# Fitting a nanobody to a mixed surface on UbiE

The target is the ubiquinone/menaquinone biosynthesis C-methyltransferase UbiE from Halobacteria. The site spans helices, strands and loops, mixing aliphatic side chains with charges and exposed backbone. A binder must cover the nonpolar patches while giving partners to the polar groups it takes out of water. All structures and binding effects described here are computed rather than measured.

Target sequence: MPITPYDQERISKLTDPSAFRYCSGEELRRFLAPRPDWRVADFGSGAGLFTTELAPVADTVFAVDVRRDLHTVYREHEIPANVTPVTADFANLPFPDNHLDGGVSIRTYHHGFESALDEIARVVRPGGRLVIVDWSATGAGERDGRDEEEYLNLATVQLHLLEAGFHIVEAQERRETFVVIGTLR

Starting nanobody: QVQLVESGGGLVQAGGSLRLSCAASGYTDSDDDVGWFRQAPGKEREGVAAMVSSIGNILYADSVKGRFTISRDKGKNTVYLQMDSLKPEDTATYYCAANLGKSKRRRYRQWGQGTQVTVSS

The predicted pose of the binder on its target:
């Protein structure tokens, strides 16, 4: 499929490595702490930037996004053999109960991810982990051109996780983002 | 099996106070997270306050911060929600919940029956 100027701009933005400033691949691997036999999901995988960072450290990585066109973008840059793109709404995932060992949501939670937490809890096994990194409404960093609704309160996200049955392992306020790590017991 | 019973709801004028209680009738793990949630008619349930024992945090929703206080009575297995400076928008059914995820079934969160709080203007 030929790449249009709009597609080129979108690809450049989605593959921009400056995204690692807010969560590096090394940090992400530490937060999730996957074992090599884990099946994990990147919820809101986009063009696969963080998906690719998980591939060396897990058995299978599901690149989950509602936008099929973003999976097409990812494939054009060749994806790791153990990555499986999945086009799905987070509220209705095509996984059995307890199929995943863990998952991550990197700058995706602010798109209404809280409404999907019950489904996430269904597909992630007991003992599994969920990592959330997103823009903090209470961080010390300057707000810079983003919509107000893209910023999230760390306490509110923790309350969402608790309501859905997650146990909070770590919650950290950072300059521009927060990190929350939850488990299902 | 833990059973949770909420009490202390009622009708109060704006600016008034209520104290909700959540009594647990069985053993609870001191490491369990305990929280208060509320649901107004026609609205989604929302978290109000929680004690996150695993990391030592107490959480409040922005809408209640500075007005509500969650606390625990060590000797009675009771969690309280002190609600001061009440507003009509605090009107809701209030539920307490504890996360009891010690089994392979992660959905074994215990919920109480709820207690109604109505704040008149």
């Amino acid at each position: 499929m030929p790449i249009t100027p709009y597609d080129q701009e979108r690809i450049s933005k989605l593959t921009d490595p400056s995204a690692f400033r807010y969560c590096s691949g090394e940090e992400l691997r530490r937060f999730l702490a996957p074992r090599p036999d884990w099946r994990v999901a990147d919820f809101g995988s986009g063009a696969g930037l963080f998906t690719t960072e998980l591939a060396p450290v897990a058995d299978t990585v599901f690149a989950v996004d509602v936008r099929r066109d973003l999976h097409t973008v990812y494939r054009e840059h060749e994806i790791p053999a153990n990555v499986t793109p999945v086009t799905a709404d987070f509220a209705n995932l095509p996984f059995p109960d307890n199929h995943l060992d863990g998952g991550v949501s990197i700058r995706t939670y602010h798109h209404g991810f809280e409404s999907a937490l019950d489904e996430i809890a269904r597909v992630v096994r007991p003992g599994g982990r969920l990592v959330i990194v997103d823009w903090s409404a209470t961080g010390a960093g300057e707000r810079d051109g983003r919509d107000e609704e893209e910023y999230l309160n760390l306490a509110t996200v923790q309350l969402h996780l608790l309501e859905a049955g997650f146990h909070i392992v770590e919650a950290q306020e950072r300059r521009e983002t927060f990190v929350v790590i939850g488990t299902l017991r | 099996q833990v059973q949770l019973v909420e009490s202390g709801g009622g009708l109060v004028q704006a600016g008034g106070s209520l104290r909700l209680s959540c009594a647990a009738s069985g053993y609870t793990d001191s490491d369990d997270d305990v929280g208060w949630f509320r649901q107004a008619p026609g609205k989604e349930r929302e978290g109000v306050a929680a004690m996150v024992s695993s990391i030592g945090n107490i959480l409040y929703a922005d809408s209640v911060k500075g007005r509500f206080t969650i606390s625990r009575d060590k000797g009675k297995n009771t969690v309280y929600l002190q609600m001061d400076s009440l507003k009509p928008e605090d009107t809701a059914t209030y539920y307490c919940a504890a996360n009891l995820g010690k089994s392979k079934r992660r959905r074994y969160r215990q919920w109480g029956q709820g207690t109604q709080v109505t704040v008149s203007s």

Numbering is sequential along each chain and follows no antibody scheme. Initially, the nanobody's framework residues F37, R45 and W111 gather around target E163, CDR2 lies along target I168 and V169, and CDR3 reaches toward target A121 and G165. Each variant is compared with the parent sequence, the best design up to that point.

## I55L and N57Q

The predicted outcome of I55L and N57Q, both in CDR2, is improved engagement of the target. Leucine keeps isoleucine's contacts with target I168 and V169 and adds E170, perhaps because it branches farther from the backbone. Q57, like the asparagine, only grazes the surface. Both substitutions carry forward.

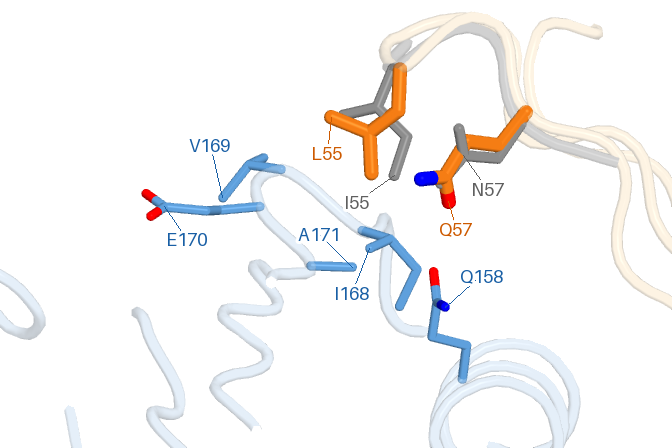
I55L and N57Q near target Q158 and I168 to A171, with old side chains gray, new ones orange and target residues blue. Only one of the repeated predictions is pictured each time, with dashes for its possible hydrogen bonds; the text counts only contacts that most of the models share.

## L59G and R107G

In silico, the L59G, R107G variant's affinity falls far below the parent's. In the parent, CDR2's L59 rests on target Q158 and L159, while CDR3's R107 hydrogen-bonds to target N98 and the backbone of A121, R122 and V124. Glycine removes both side chains, and no reliable pose emerges.

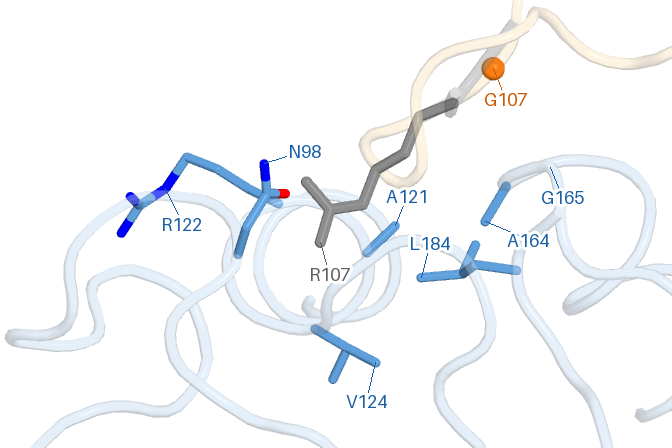
R107G laid onto the parent's pose, near target N98, A121, R122 and V124.

## D32N and N99V

Predicted binding with D32N and N99V improves. In CDR1, position 32 gives up its salt bridge to target R185. In CDR3, valine packs against target L162, G165 and H167, where asparagine made only glancing contact. Binder D33 also gains a hydrogen bond to the target's I168 backbone. The nonpolar packing plausibly drives the gain, and both substitutions are retained.

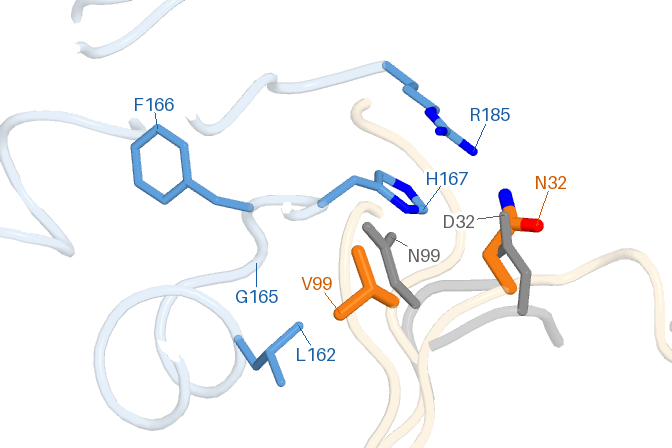
N99V and D32N beside target L162, G165, F166, H167 and R185.

## G101A, R106G and Y108N

For G101A, R106G and Y108N, all in CDR3, the computed outcome is better engagement. R106 has no stable contact in the parent, whereas G106 forms a main-chain hydrogen bond with target A164, perhaps because glycine lets the loop approach closely. N108 gives up tyrosine's packing on target A121 and G165, and A101 only brushes target R185. Binder V99 gains a backbone hydrogen bond with that arginine. All three substitutions join the parent sequence.

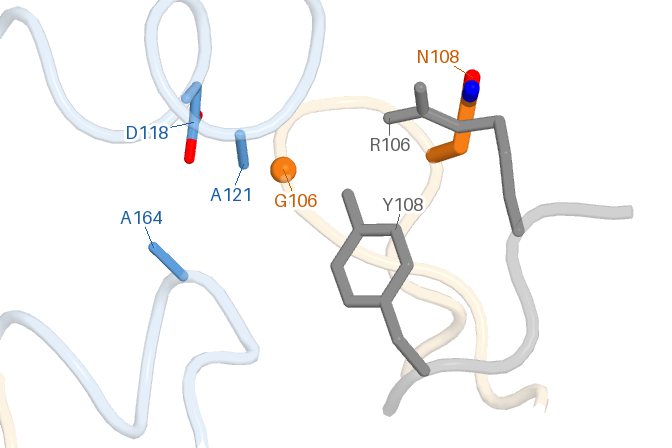
Y108N and R106G near target D118, A121 and A164, with the old binder laid onto the new pose.

## S53L and R109K

The S53L, R109K variant's modelled affinity is on par with the parent's. Neither residue at CDR2 position 53 holds a contact. In CDR3, lysine keeps arginine's hydrogen bond to the target's E163 backbone, loses the one to L162 and adds a salt bridge with D118. The trade appears even, and the parent stands.

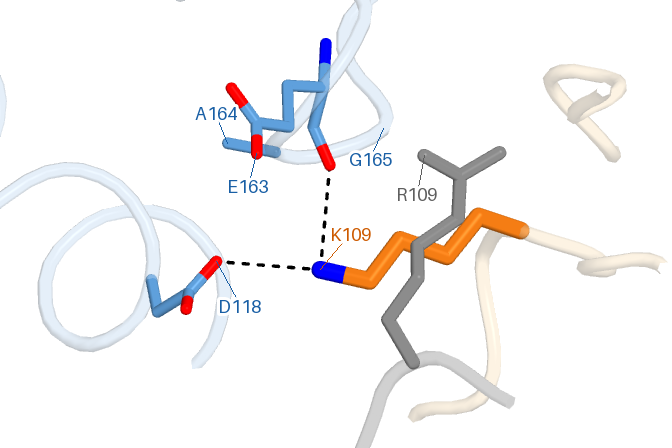
R109K near target D118 and E163 to G165, with the old binder laid onto the new pose.

## D31Q, L59F and V99A

Predicted binding with D31Q, L59F and V99A worsens sharply, leaving no dependable pose. CDR1's D31 hardly meets the target, so the other changes are likelier causes. Phenylalanine may fit poorly where leucine meets target A155, Q158 and L159, and alanine may be too small to cover target G165 to H167.

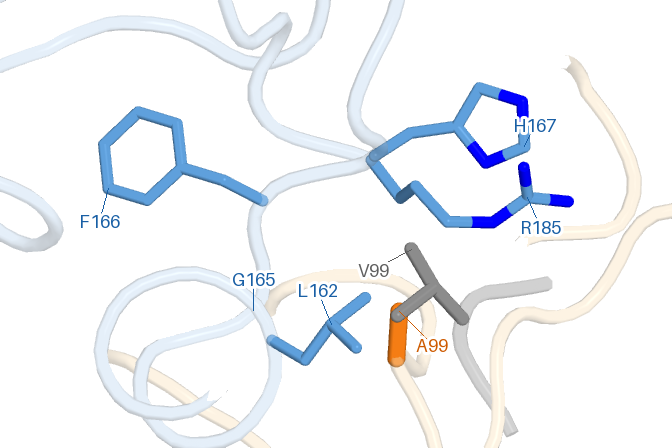
V99A beside target L162, G165 to H167 and R185.

## K102D and R109K

The expected outcome of K102D and R109K is weaker engagement. CDR3's K102 only skims target R185, and aspartate finds no partner. K109 still bonds to the target's E163 backbone, but binder R105 loses hydrogen bonds to target N98 and A121. Since R109K was tolerated earlier, the charge reversal is the likelier cause.

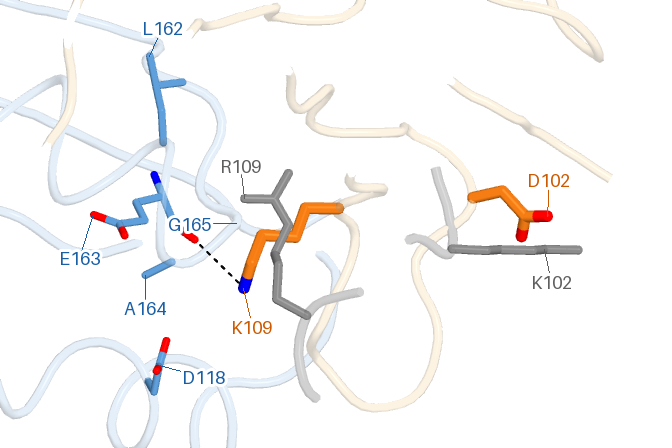
R109K and K102D with target D118 and L162 to G165, the old binder laid onto the new pose.

## L100D and R107V

In silico, the L100D, R107V variant's affinity declines steeply. CDR3 position 100 stays marginal to the interface. In the current parent, R107 lies against target D118 and forms a salt bridge with E119, despite the like charge of R122 nearby. Valine cannot supply that pairing, and binder G106 loses its backbone bond too.

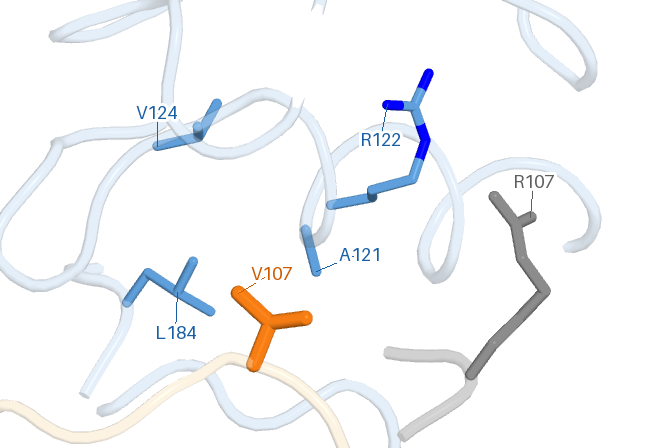
R107V near target A121, R122, V124 and L184, with the old binder laid onto the new pose.

## D31T, A50D and R109Y

Modelled binding with D31T, A50D and R109Y worsens greatly, and no credible pose is found. D31 is peripheral, but A50D in CDR2 puts a charge near target L159 and L162, where shedding water would be costly. R109Y removes a cationic donor to the target's L162 and E163 backbone. Either could account for the loss.

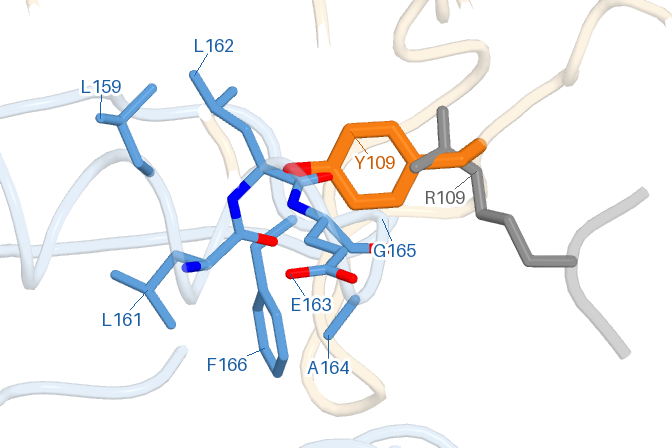
R109Y laid onto the parent's pose, near target L159 and L161 to F166.

## N32D and V99T

For N32D and V99T, the predicted outcome is a loss of engagement. N32 hydrogen-bonds to target R185 in this parent, and aspartate does not recover its original salt bridge. Threonine resembles valine in shape, yet leaves target G165 to H167 and touches R185. Its hydroxyl may suit that patch less well than a methyl.

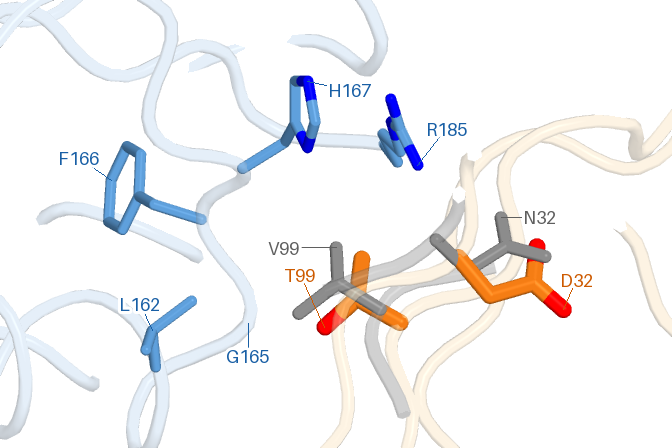
V99T and N32D beside target L162, G165 to H167 and R185.

## L59Q and R107N

The L59Q, R107N variant's computed affinity declines relative to the parent's. Glutamine still reaches target A155 and Q158 but loses L159, a natural partner for leucine. The short, neutral N107 loses both target D118 and E119.

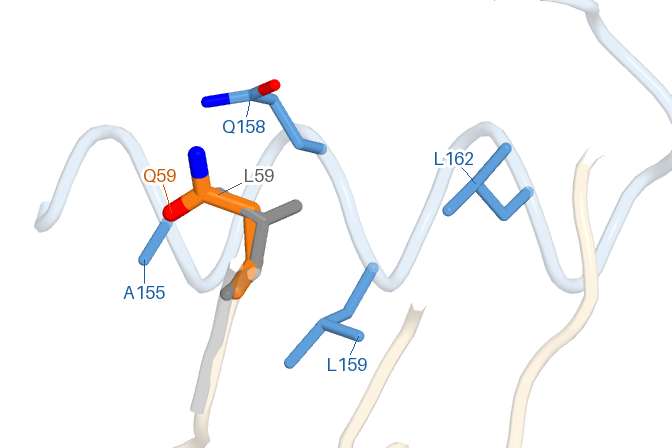
L59Q against target A155, Q158, L159 and L162.

## D31E, L55V and G106L

Predicted binding with D31E, L55V and G106L worsens markedly. E31 remains peripheral. The shorter V55 keeps target E170 but loses V169. L106 packs on target G165 but forfeits glycine's backbone bond with A164, suggesting that added bulk there is a poor exchange.

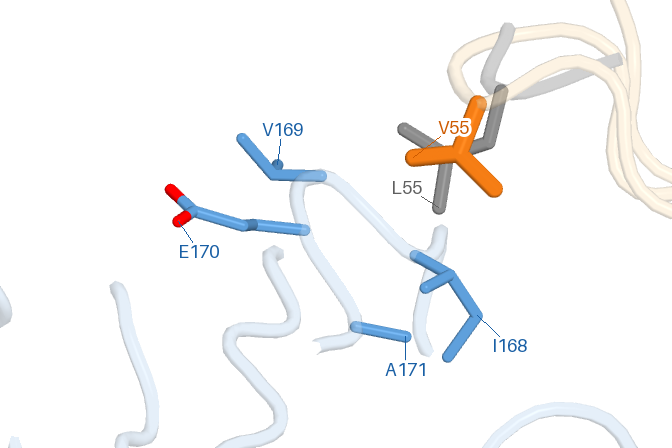
L55V beside target I168 to A171.

## L59T and R105K

The computed outcome of L59T and R105K is poorer engagement, with a shifted pose. Threonine keeps only target L159 among leucine's partners. In CDR3, R105 bonds to target N98 and the A121 and V124 backbone and packs on A121, P126 and L184. Lysine keeps none of this, though the cost of each substitution is unresolved.

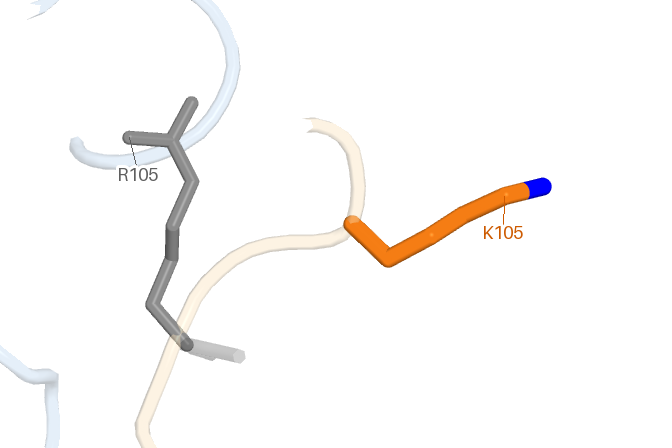
R105K, with the old binder laid onto the new pose and no target residue near enough to draw.

## D33Y and L55W

In silico, the D33Y, L55W variant's affinity drops far below the parent's. In CDR1, tyrosine keeps contact with target L162 but loses aspartate's hydrogen bonds to H167 and the I168 backbone. The binder adopts a different pose, with W55 on target G165 and R185 instead of V169 and E170. The original arrangement may lack room for these rings.

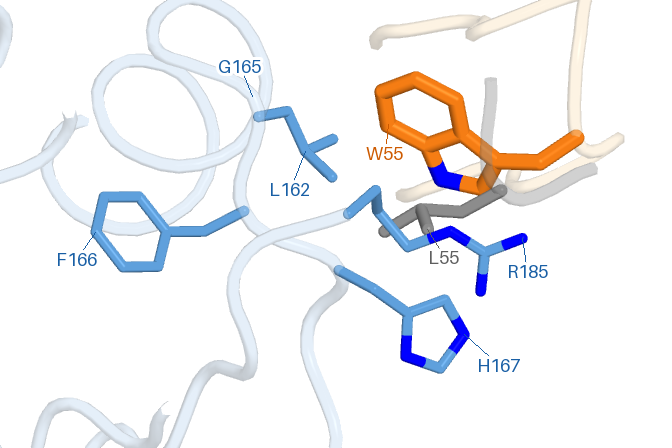
L55W near target L162, G165 to H167 and R185, with the old binder laid onto the new pose.

## L55A and G106D

Expected binding with L55A and G106D worsens severely. Alanine no longer reaches target V169 or E170. D106 loses the backbone bond with target A164 and makes no lasting contact, consistent with a need for glycine's small size or flexibility.

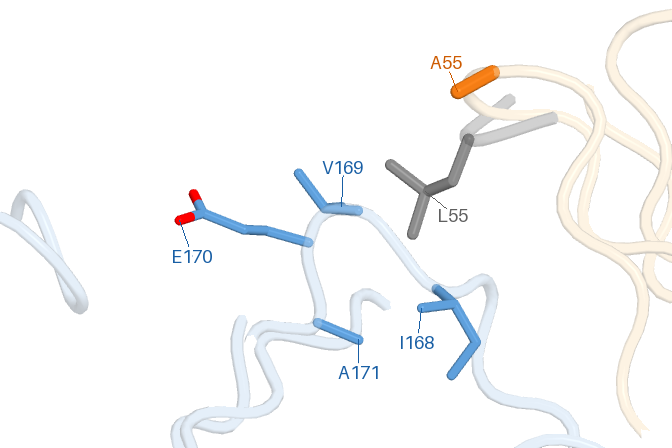
L55A beside target I168 to A171.

## N32Q and L55I

For N32Q and L55I, the modelled outcome is reduced engagement. The longer Q32 loses the hydrogen bond to target R185. Isoleucine keeps target V169 but gives up E170, undoing the reach gained with I55L.

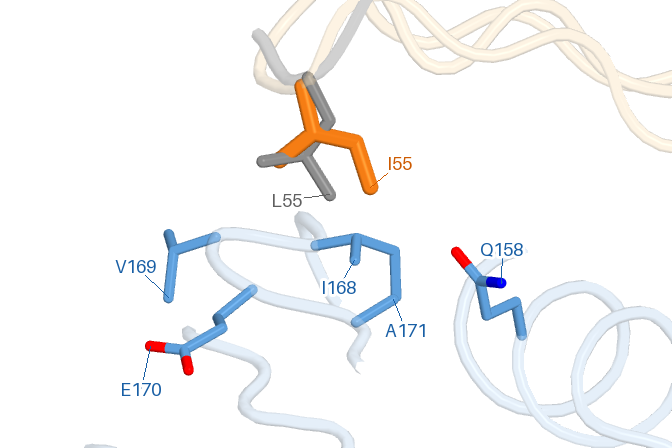
L55I with target Q158 and I168 to A171.

## L55I, L100I and R107L

The L55I, L100I, R107L variant's predicted affinity falls below the parent's. I55 again misses target E170, position 100 remains marginal, and L107 loses the hold on target D118 and E119. New hydrogen bonds from binder K102 to target N98, A121 and R122 apparently do not compensate.

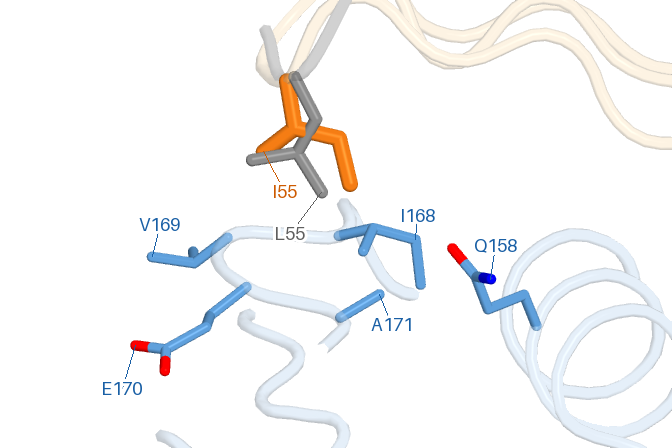
L55I near target V169, E170 and their neighbors.

## N32D, R105D and R109K

Computed binding with N32D, R105D and R109K holds. D32 loses target R185, D105 loses all of arginine's contacts, and K109 keeps the bond to the target's E163 backbone. Binder R45 regains a salt bridge with target E163, but does so in weaker variants too, so the contacts do not explain the result. R105 appears dispensable in this combination, and the parent stands.

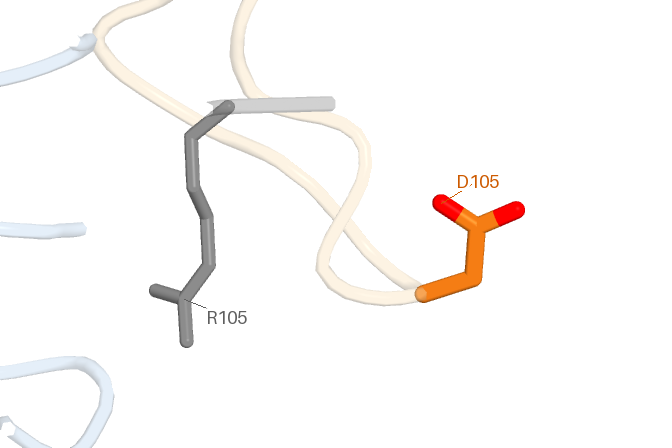
R105D, with the old binder laid onto the new pose and no target residue within drawing range.

## What the target asks of a binder

The best design carries D32N, I55L, N57Q, N99V, G101A, R106G and Y108N. It is predicted to bind far better than the starting nanobody, with a confidently modelled interface.

Final sequence: QVQLVESGGGLVQAGGSLRLSCAASGYTDSDNDVGWFRQAPGKEREGVAAMVSSLGQILYADSVKGRFTISRDKGKNTVYLQMDSLKPEDTATYYCAAVLAKSKRGRNRQWGQGTQVTVSS

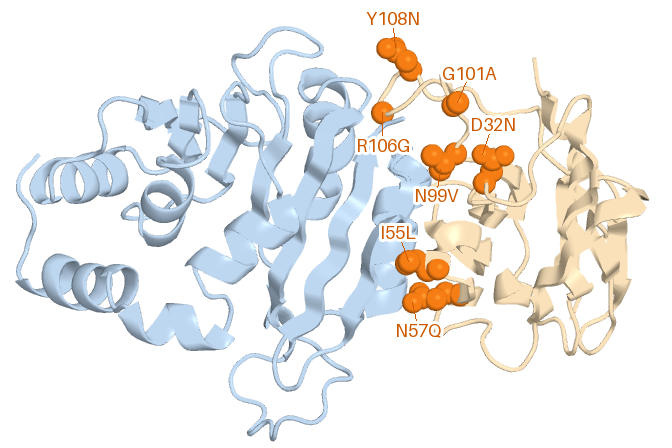
The final complex, with the target pale blue, the binder pale orange and side chains that differ from the start as orange spheres.

Because substitutions came in groups, individual preferences are inferences. The predictions favor closely fitted aliphatic side chains: L55 on target V169 and E170, L59 on target A155, Q158 and L159, and V99 on target G165 to H167. Binder F37, R45 and W111 around target E163, and V52 and S54 at target I168, support the interface but were never varied.

For polar contacts, the predictions favor D33 at target H167 and I168, glycine at 106 against the target's A164 backbone, arginine at 107 beside target D118 and E119, and arginine or lysine at 109 toward the target's E163 backbone. Binder N32 and R105 seem more negotiable, despite their hydrogen bonds.

The predictions disfavor smaller or aromatic residues at 55 and 59, polar ones at 59, alanine or threonine at 99, any larger residue tried at 106, and loss of the positive charge at 107.